Researcher: The target is a DUF5004 domain-containing protein from Flavobacteriaceae.

Target sequence: MKKNAFMCLAVLVTGIFITSCNSDDGGDCLGDFTGALTENEQKLTGTWILSSIVSIEEVDITDDGEDNPSNNIYAQYSDCQKSTFYTFNSDRTYQIGQSQSFEGCENVLTTEGTWQLSSQTLGMVRNCLLQNIVINFSADETNFYFSDNYTVTEVDGNTVQTDITFTYTLTP

Starting minibinder sequence: MKEQKREILEEYLAFLGLTVEEVLKNLDLSNEDEAEAFFHKRPRERGVPPLFFSVVNLLNIKSERDFVRKAKEVLQ

In silico complex, binder last:
């Protein structure tokens, strides 16, 4: 019986798969996105402010001394964090801004680069690093949203693995 | 690309109210349990809510464990 030989072969095939996941290797500098926007891309132009964060599993991330887990993570954000935004410009530049509560919302993380929307895949490049996310538009195109799986560390230190959907709403 | 990733991580540390110097002075990043506890506790002592990763995901961070491992990779 050659059970070990077959299992070793299967593991070697599975091991080759890991090379397909390396999109951020240090040798490949992804350049800026350029060119005129497509009609589909024009839908994303503007400033979009965080309006919803919903998780499948309930989590408690508030430091209020109460055990009140909820699927509504947005309601647990500070006013500063609720001002999180994306801006996508017609010159293909983007800005992402996120604020924290301390220092009166003045501690802002800003990320800037160039963007492309190919079908539903939003690509964002900064300093040779690419992030791709799959976005959806609401029917009236005044919201975009995306989901991913996260492991959330609750205020008490417990971890919860859950899908989380982030929604951003176009500002007037 | 390690330098570009380090720059992004340093900006995220500043967002958490931390510096690279403070992290390396107070923490052995090879001790992942201790490092996770530090990154959970220290920002909250300064009024920073729990980590959410959507806007800093150029580093593909989906958990505090991912953050610790990325910090170990790019800061040492």
């Amino acid at each position: 019986m050659k059970k070990n030989a077959f299992m070793c072969l299967a593991v070697l095939v599975t091991g080759i798969f890991i090379t397909s996941c390396n999109s951020d290797d240090g040798g490949d500098c992804l350049g800026d996105f350029t060119g005129a926007l497509t009609e589909n891309e024009q839908k994303l132009t503007g400033t979009w402010i965080l309006s919803s964060i919903v998780s499948i599993e309930e989590v408690d991330i508030t430091d209020d001394g109460e055990d009140n887990p909820s699927n509504n993570i947005y309601a647990q954000y500070s006013d500063c964090q609720k001002s999180t935004f994306y801006t996508f410009n017609s010159d293909r530049t983007y800005q992402i801004g996120q604020s924290q509560s301390f220092e009166g919302c003045e501690n802002v993380l800003t990320t800037e680069g160039t963007w492309q929307l190919s079908s539903q895949t939003l690509g964002m490049v900064r300093n040779c690093l690419l992030q791709n996310i799959v976005i959806n538009f609401s029917a009236d195109e005044t919201n975009f949203y995306f989901s991913d799986n996260y492991t959330v560390t609750e205020v008490d230190g417990n971890t919860v693995q859950t899908d989380i959907t982030f929604t951003y709403t176009l500002t007037p | 690309m390690k330098e570009q990733k380090r720059e992004i991580l340093e900006e995220y540390l500043a967002f958490l109210g931390l510096t690279v110097e403070e992290v390396l002075k107070n923490l052995d990043l090879s001790n992942e349990d201790e490092a996770e506890a530090f990154f959970h506790k220290r920002p909250r002592e300064r009024g920073v809510p729990p980590l959410f990763f959507s806007v800093v995901n150029l580093l593909n961070i989906k958990s505090e464990r991912d953050f610790v491992r990325k910090a170990k990779e790019v800061l040492q």

Modeller: None of these binders has been made or tested, so all structures and binding effects are predictions.

Researcher: In the binder's first helix, Tyr12 only grazes target Leu109. Is Y12N good or bad for binding?

Modeller: Neither, by prediction, so the starting design remains the incumbent. Asn12 has no steady target contact, and the binder shifts, with its Glu11 gaining a hydrogen bond to target Thr111. The ring probably contributes little.

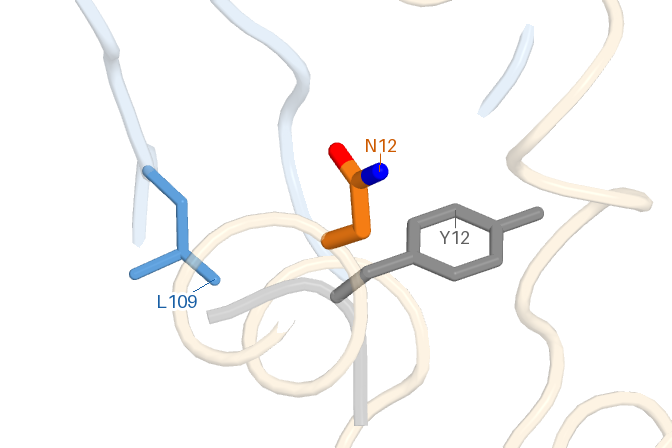
Y12N beside target Leu109, with the old side chain gray, the new one orange and the target blue. Dashes in these pictures mark polar contacts in a single prediction; the description keeps to bonds found in a majority of the models.

Researcher: Binder Asn57, in a loop, brushes target Gln131 and Tyr150. Does the N57P variant gain or lose affinity compared with the incumbent?

Modeller: It gains predicted affinity and becomes the incumbent. Pro57 only brushes target Gln131, so the contacts don't explain the gain. Proline restricts the backbone and may favor a useful loop shape.

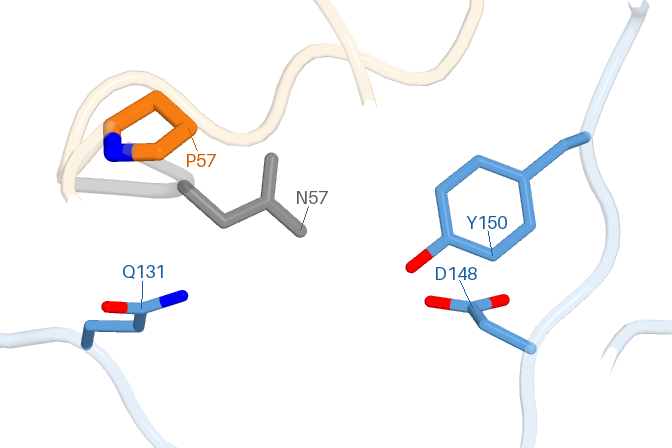
N57P with target Gln131, Asp148 and Tyr150.

Researcher: Binder Met1 rests against target Asp28 and Leu129, and binder loop residue Val55 against target Ile96 and Gln98. Can you tell me whether M1Q+V55I damages the interface?

Modeller: No, binding is expected to hold, and the incumbent stays. Gln1 keeps target Leu129 and Ile55 keeps target Gln98, each losing its other partner. New packing elsewhere, including binder Arg46 against target Phe102, may compensate.

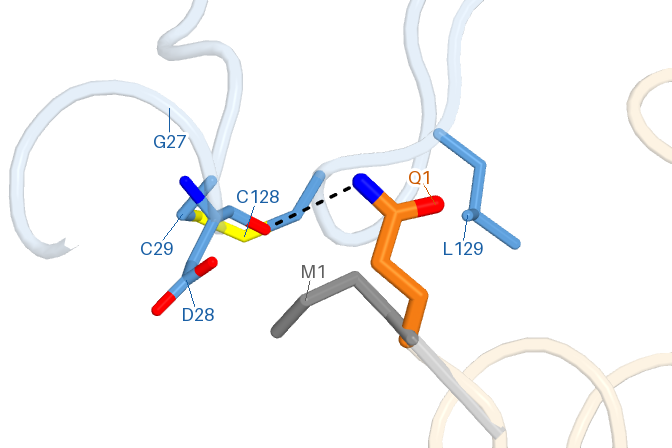
M1Q with target Asp28, Cys128 and Leu129.

Researcher: Glu11, in the binder's first helix, forms a salt bridge with target Arg126, and binder loop residue Phe52 lies against target Tyr150 and Val152. Does E11D+F52I improve binding?

Modeller: No, it is a predicted regression. Both new residues keep those partners, but binder Phe53 loses target Tyr150. The shorter acid or the branched replacement for the ring might fit less well, though this variant cannot separate them.

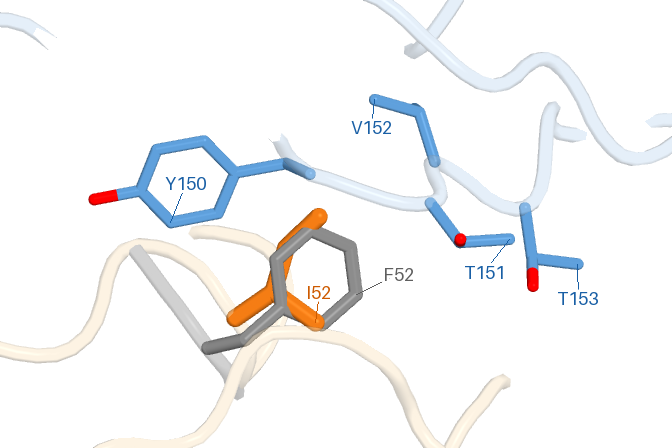
F52I with target Tyr150 and Val152.

Researcher: With binder Phe52 still against target Tyr150 and Val152, is F52Y good or bad for binding?

Modeller: Neither good nor bad in the model, so Phe52 stays. Tyr52 keeps the packing and adds a hydrogen bond to the backbone of target Thr153. That bond may only repay the cost of taking a polar group out of water.

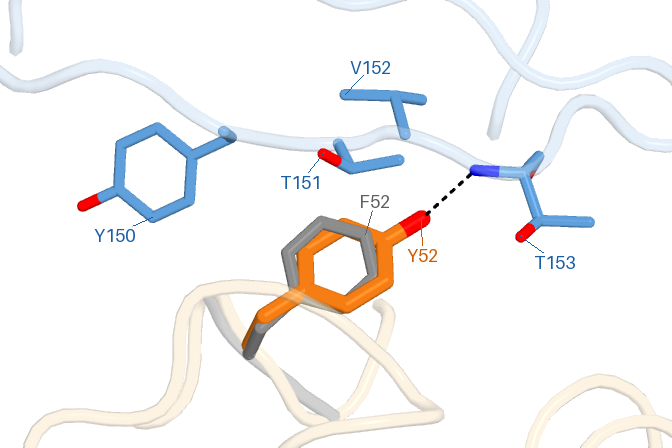
F52Y with target Tyr150, Val152 and Thr153.

Researcher: Phe15, in the binder's first helix, contacts target Gln98, Gln100, Val108 and Leu109, and its backbone hydrogen-bonds to that Gln100. Does F15L gain or lose affinity?

Modeller: It loses predicted affinity. Leu15 reaches only target Gln100 and Leu109, without the hydrogen bond, and binder Gly47 and Pro49 lose their links to target Gln81 and Tyr77, respectively. Leucine is hydrophobic but probably too small to cover this patch of strands.

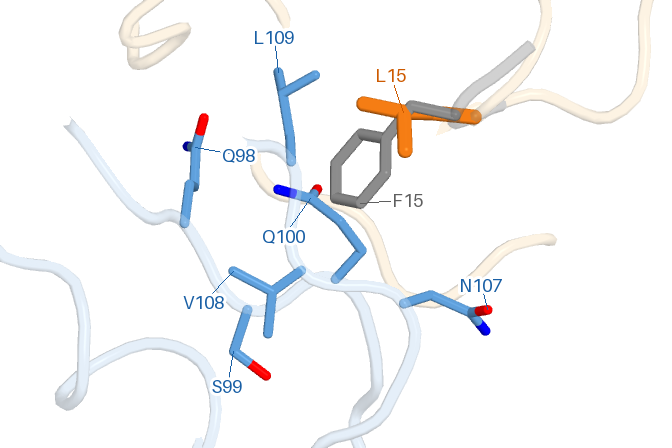
F15L with target Gln98, Gln100, Val108 and Leu109.

Researcher: Can you tell me whether F15S, replacing the same ring on that patch, damages the interface?

Modeller: Yes, binding is expected to suffer. Ser15 merely skims target Gln100, Asn107 and Leu109. The binder moves, and its Gly47 loses backbone hydrogen bonds to target Gln81 and Ser101, suggesting that the ring also helps seat the binder's loop.

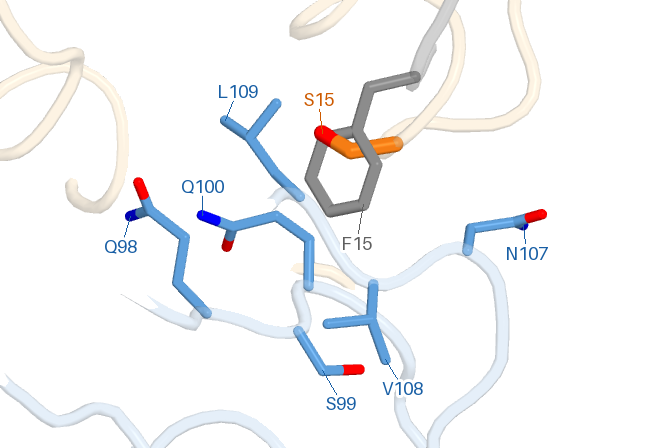
F15S with target Gln100, Asn107 and Leu109.

Researcher: In the incumbent, Tyr12 leans on target Leu109. Binder loop residue Lys62 contacts target Tyr150, forms a salt bridge with target Asp148 and pairs backbones with target Thr151. Is Y12W+K62T an improvement?

Modeller: No, computed binding is neither better nor worse, so neither edit is kept. Trp12 adds contact with target Gln98, while Thr62 loses target Asp148 but keeps the other interactions. Either the salt bridge is dispensable or the larger ring offsets its loss.

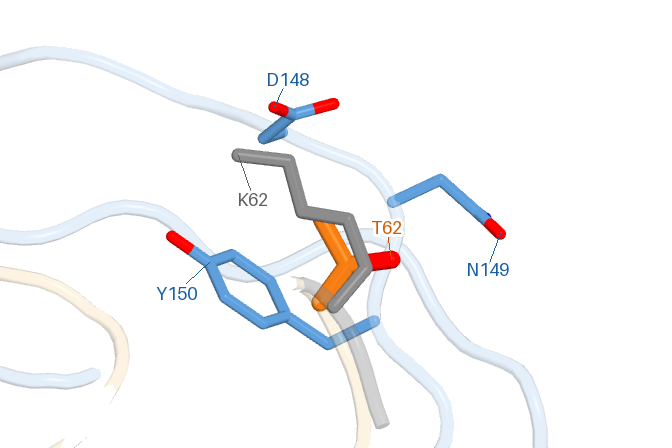
K62T with target Asp148, Asn149 and Tyr150.

Researcher: Binder loop residue Val48 touches target Gln100, and its backbone hydrogen-bonds to target Gln81. Good or bad for binding: V48Q?

Modeller: Bad, by prediction. Gln48 still touches target Gln100, but the hydrogen bond goes, as does the one between binder Gly47 and target Ser101. Compact, branched valine may hold this backbone in a better position for bonding.

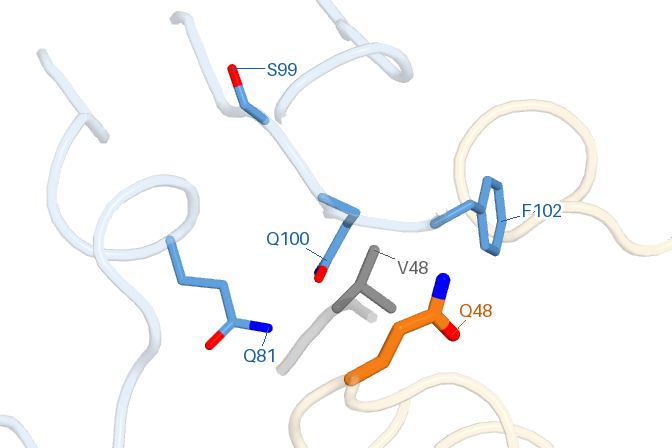
V48Q with target Gln81, Gln100 and Phe102.

Researcher: Binder Glu11 has its salt bridge with target Arg126. Explain whether E11I gains or loses affinity.

Modeller: It loses a great deal of predicted affinity. Ile11 settles against target Thr111, the binder shifts, and its Phe15 loses target Gln100. Isoleucine cannot pair with arginine's charge, and that pairing probably helps position the helix.

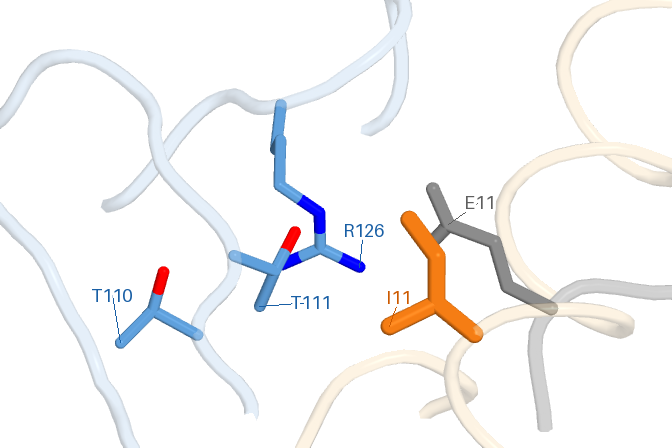
E11I with target Thr110, Thr111 and Arg126.

Researcher: Would E11Y, replacing the same partner of target Arg126, damage the interface?

Modeller: Yes, binding is predicted to suffer greatly. Tyr11 lies along target Leu109, Thr110 and Thr111 and hydrogen-bonds to the backbone of that leucine. Yet the salt bridge is gone and the binder again moves, so the added contacts appear to be no substitute for the charge.

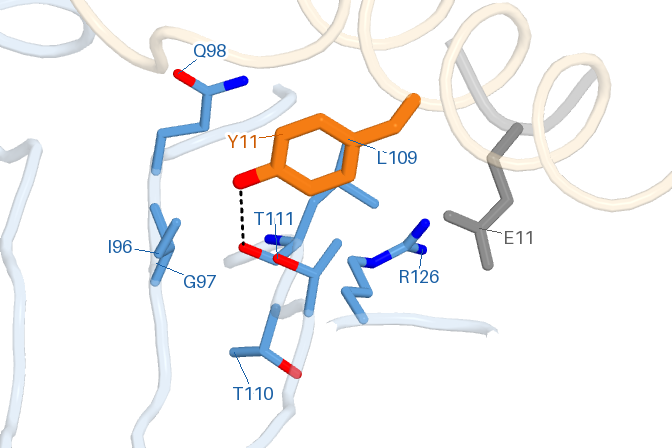
E11Y with target Leu109, Thr110, Thr111 and Arg126.

Researcher: Gln4, in the binder's first helix, sits against target Asn127 and Leu129. Does Q4F represent an improvement?

Modeller: No, modelled binding is about the same, and Gln4 stays. Phe4 has the same partners. Elsewhere, binder Tyr12 gains a hydrogen bond to target Gln98 while binder Lys5 and Leu58 lose packing, so gains and losses may cancel.

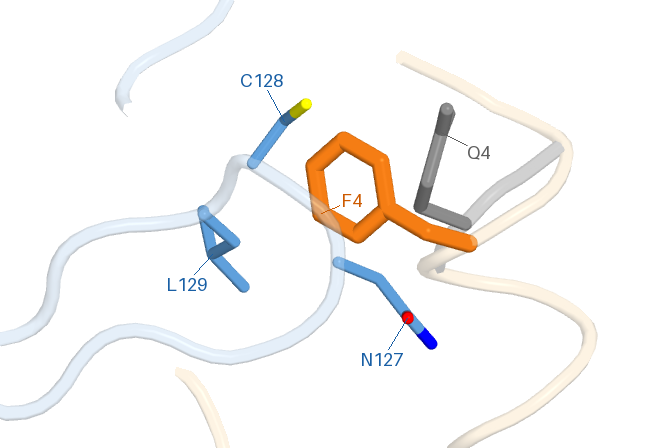
Q4F with target Asn127, Cys128 and Leu129.

Researcher: Pro43, in the binder's third helix, has no lasting target contact, and binder loop residue Val56 grazes target Leu109 and Thr111. Is P43A+V56G good or bad for binding?

Modeller: Good, by prediction, and both edits join N57P in the incumbent. Ala43 still makes no steady contact, but the Gly56 backbone hydrogen-bonds to target Gln131, and binder Arg46 gains packing and a hydrogen bond with target Gln100. Alanine may relax the helix and glycine may let the loop turn more freely, though neither can be credited alone.

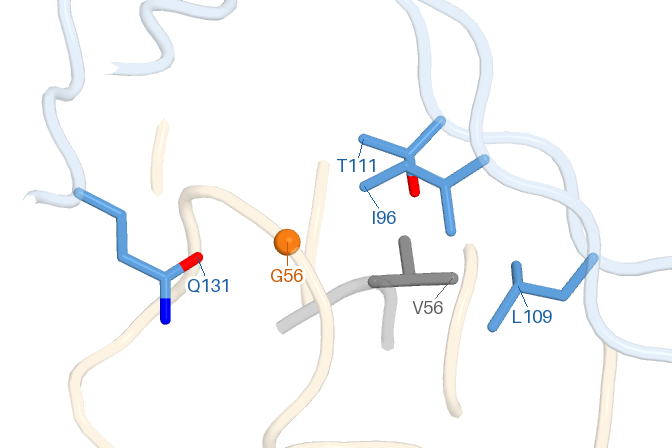
V56G with target Leu109, Thr111 and Gln131.

Researcher: Binder Phe15 now covers target Gln98, Ser99, Gln100, Val108 and Leu109. Does F15N gain or lose affinity against this incumbent?

Modeller: It loses affinity in the model. Asn15 hydrogen-bonds to target Gln100 but contacts only that residue and target Leu109, while binder Arg46 loses its bonds to target Gln100 and Ser101. As with leucine and serine, the likely problem is the missing broad ring.

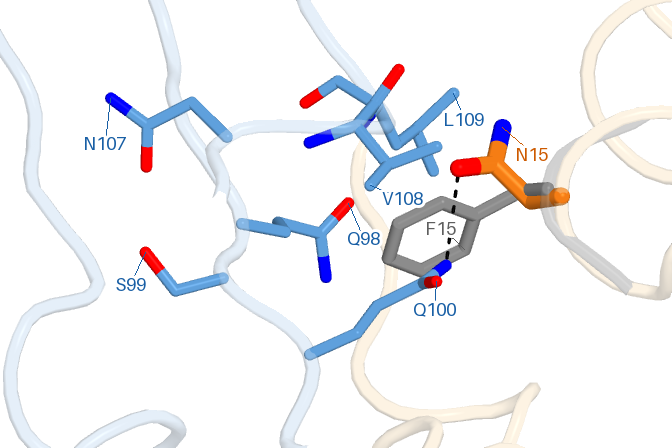
F15N with target Gln98, Ser99, Gln100, Val108 and Leu109.

Researcher: Binder Pro57 now rests on target Gln131. Can you tell me whether P57N, restoring the starting residue, damages the interface?

Modeller: No, it is predicted to benefit binding, and this variant becomes the incumbent. The Asn57 backbone hydrogen-bonds to target Gln131, and binder Val55 gains contact with target Thr84. Proline is favored before P43A+V56G and asparagine afterward, perhaps because the neighboring glycine changes which loop shape fits best.

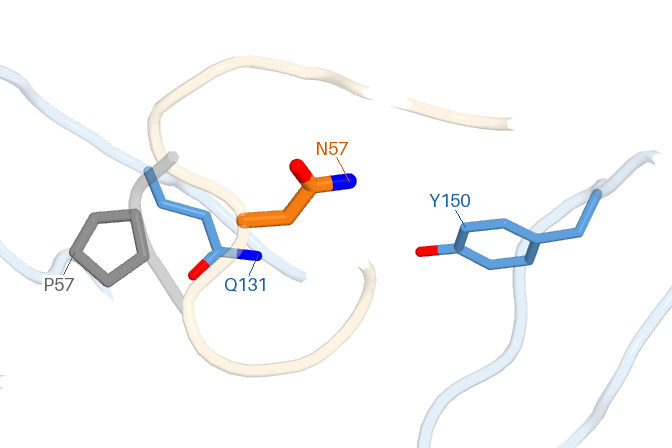
P57N with target Gln131 and Tyr150, the old binder overlaid on the new pose.

Researcher: Binder loop residue Ser63 touches target Thr151. Does S63F improve binding?

Modeller: No, the prediction is a regression. Phe63 keeps target Thr151 and reaches target Thr159, but binder Phe15, Val55 and Leu58 lose target Gln98, Thr84 and Gln131, respectively. Accommodating the bulky ring may loosen the fit elsewhere.

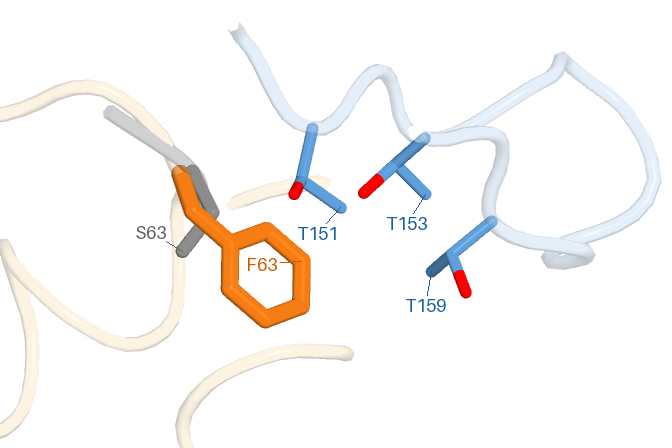
S63F with target Thr151, Thr153 and Thr159.

Researcher: Which design is best overall?

Modeller: The one carrying P43A+V56G, with position 57 back to asparagine. Its predicted binding is far better than the starting design's, and its interface is modelled with confidence.

Final sequence: MKEQKREILEEYLAFLGLTVEEVLKNLDLSNEDEAEAFFHKRARERGVPPLFFSVGNLLNIKSERDFVRKAKEVLQ

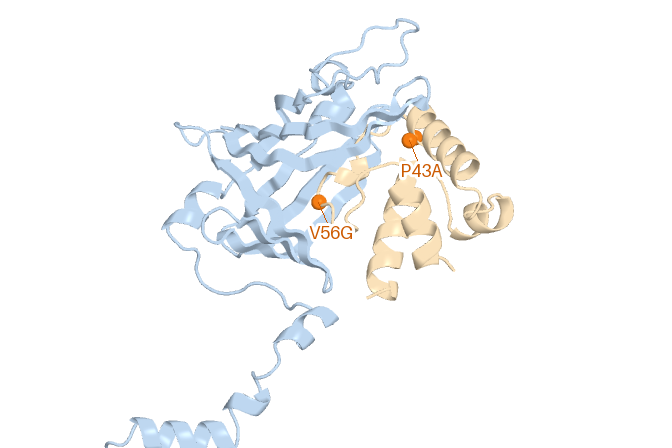
The final complex, with the target pale blue, the binder pale orange and the changes from the start, P43A+V56G, as orange spheres.

Researcher: What does this target want from a binder?

Modeller: The predictions favor two anchors on the binder's first helix: glutamate at 11, paired with target Arg126, and phenylalanine at 15, spread over the target strands around Gln100 and Leu109. Uncharged replacements at 11 cost the most, and smaller side chains at 15 fare worse whether polar or hydrophobic.

They also favor a binder loop whose backbone can hydrogen-bond to target Gln81, Ser101 and Gln131. Valine at 48 suits this, as does alanine at 43 combined with glycine at 56. In that setting, asparagine at 57 is preferred to proline, so an earlier gain is worth revisiting when its neighbors change.

Binder positions 4 and 12 look tolerant, and 52 accepts either phenylalanine or tyrosine. The predictions argue against glutamine at 48, a bulky ring at 63 and the E11D+F52I pair, and more broadly against adding a local contact at the expense of the helix anchors or the loop's backbone bonds.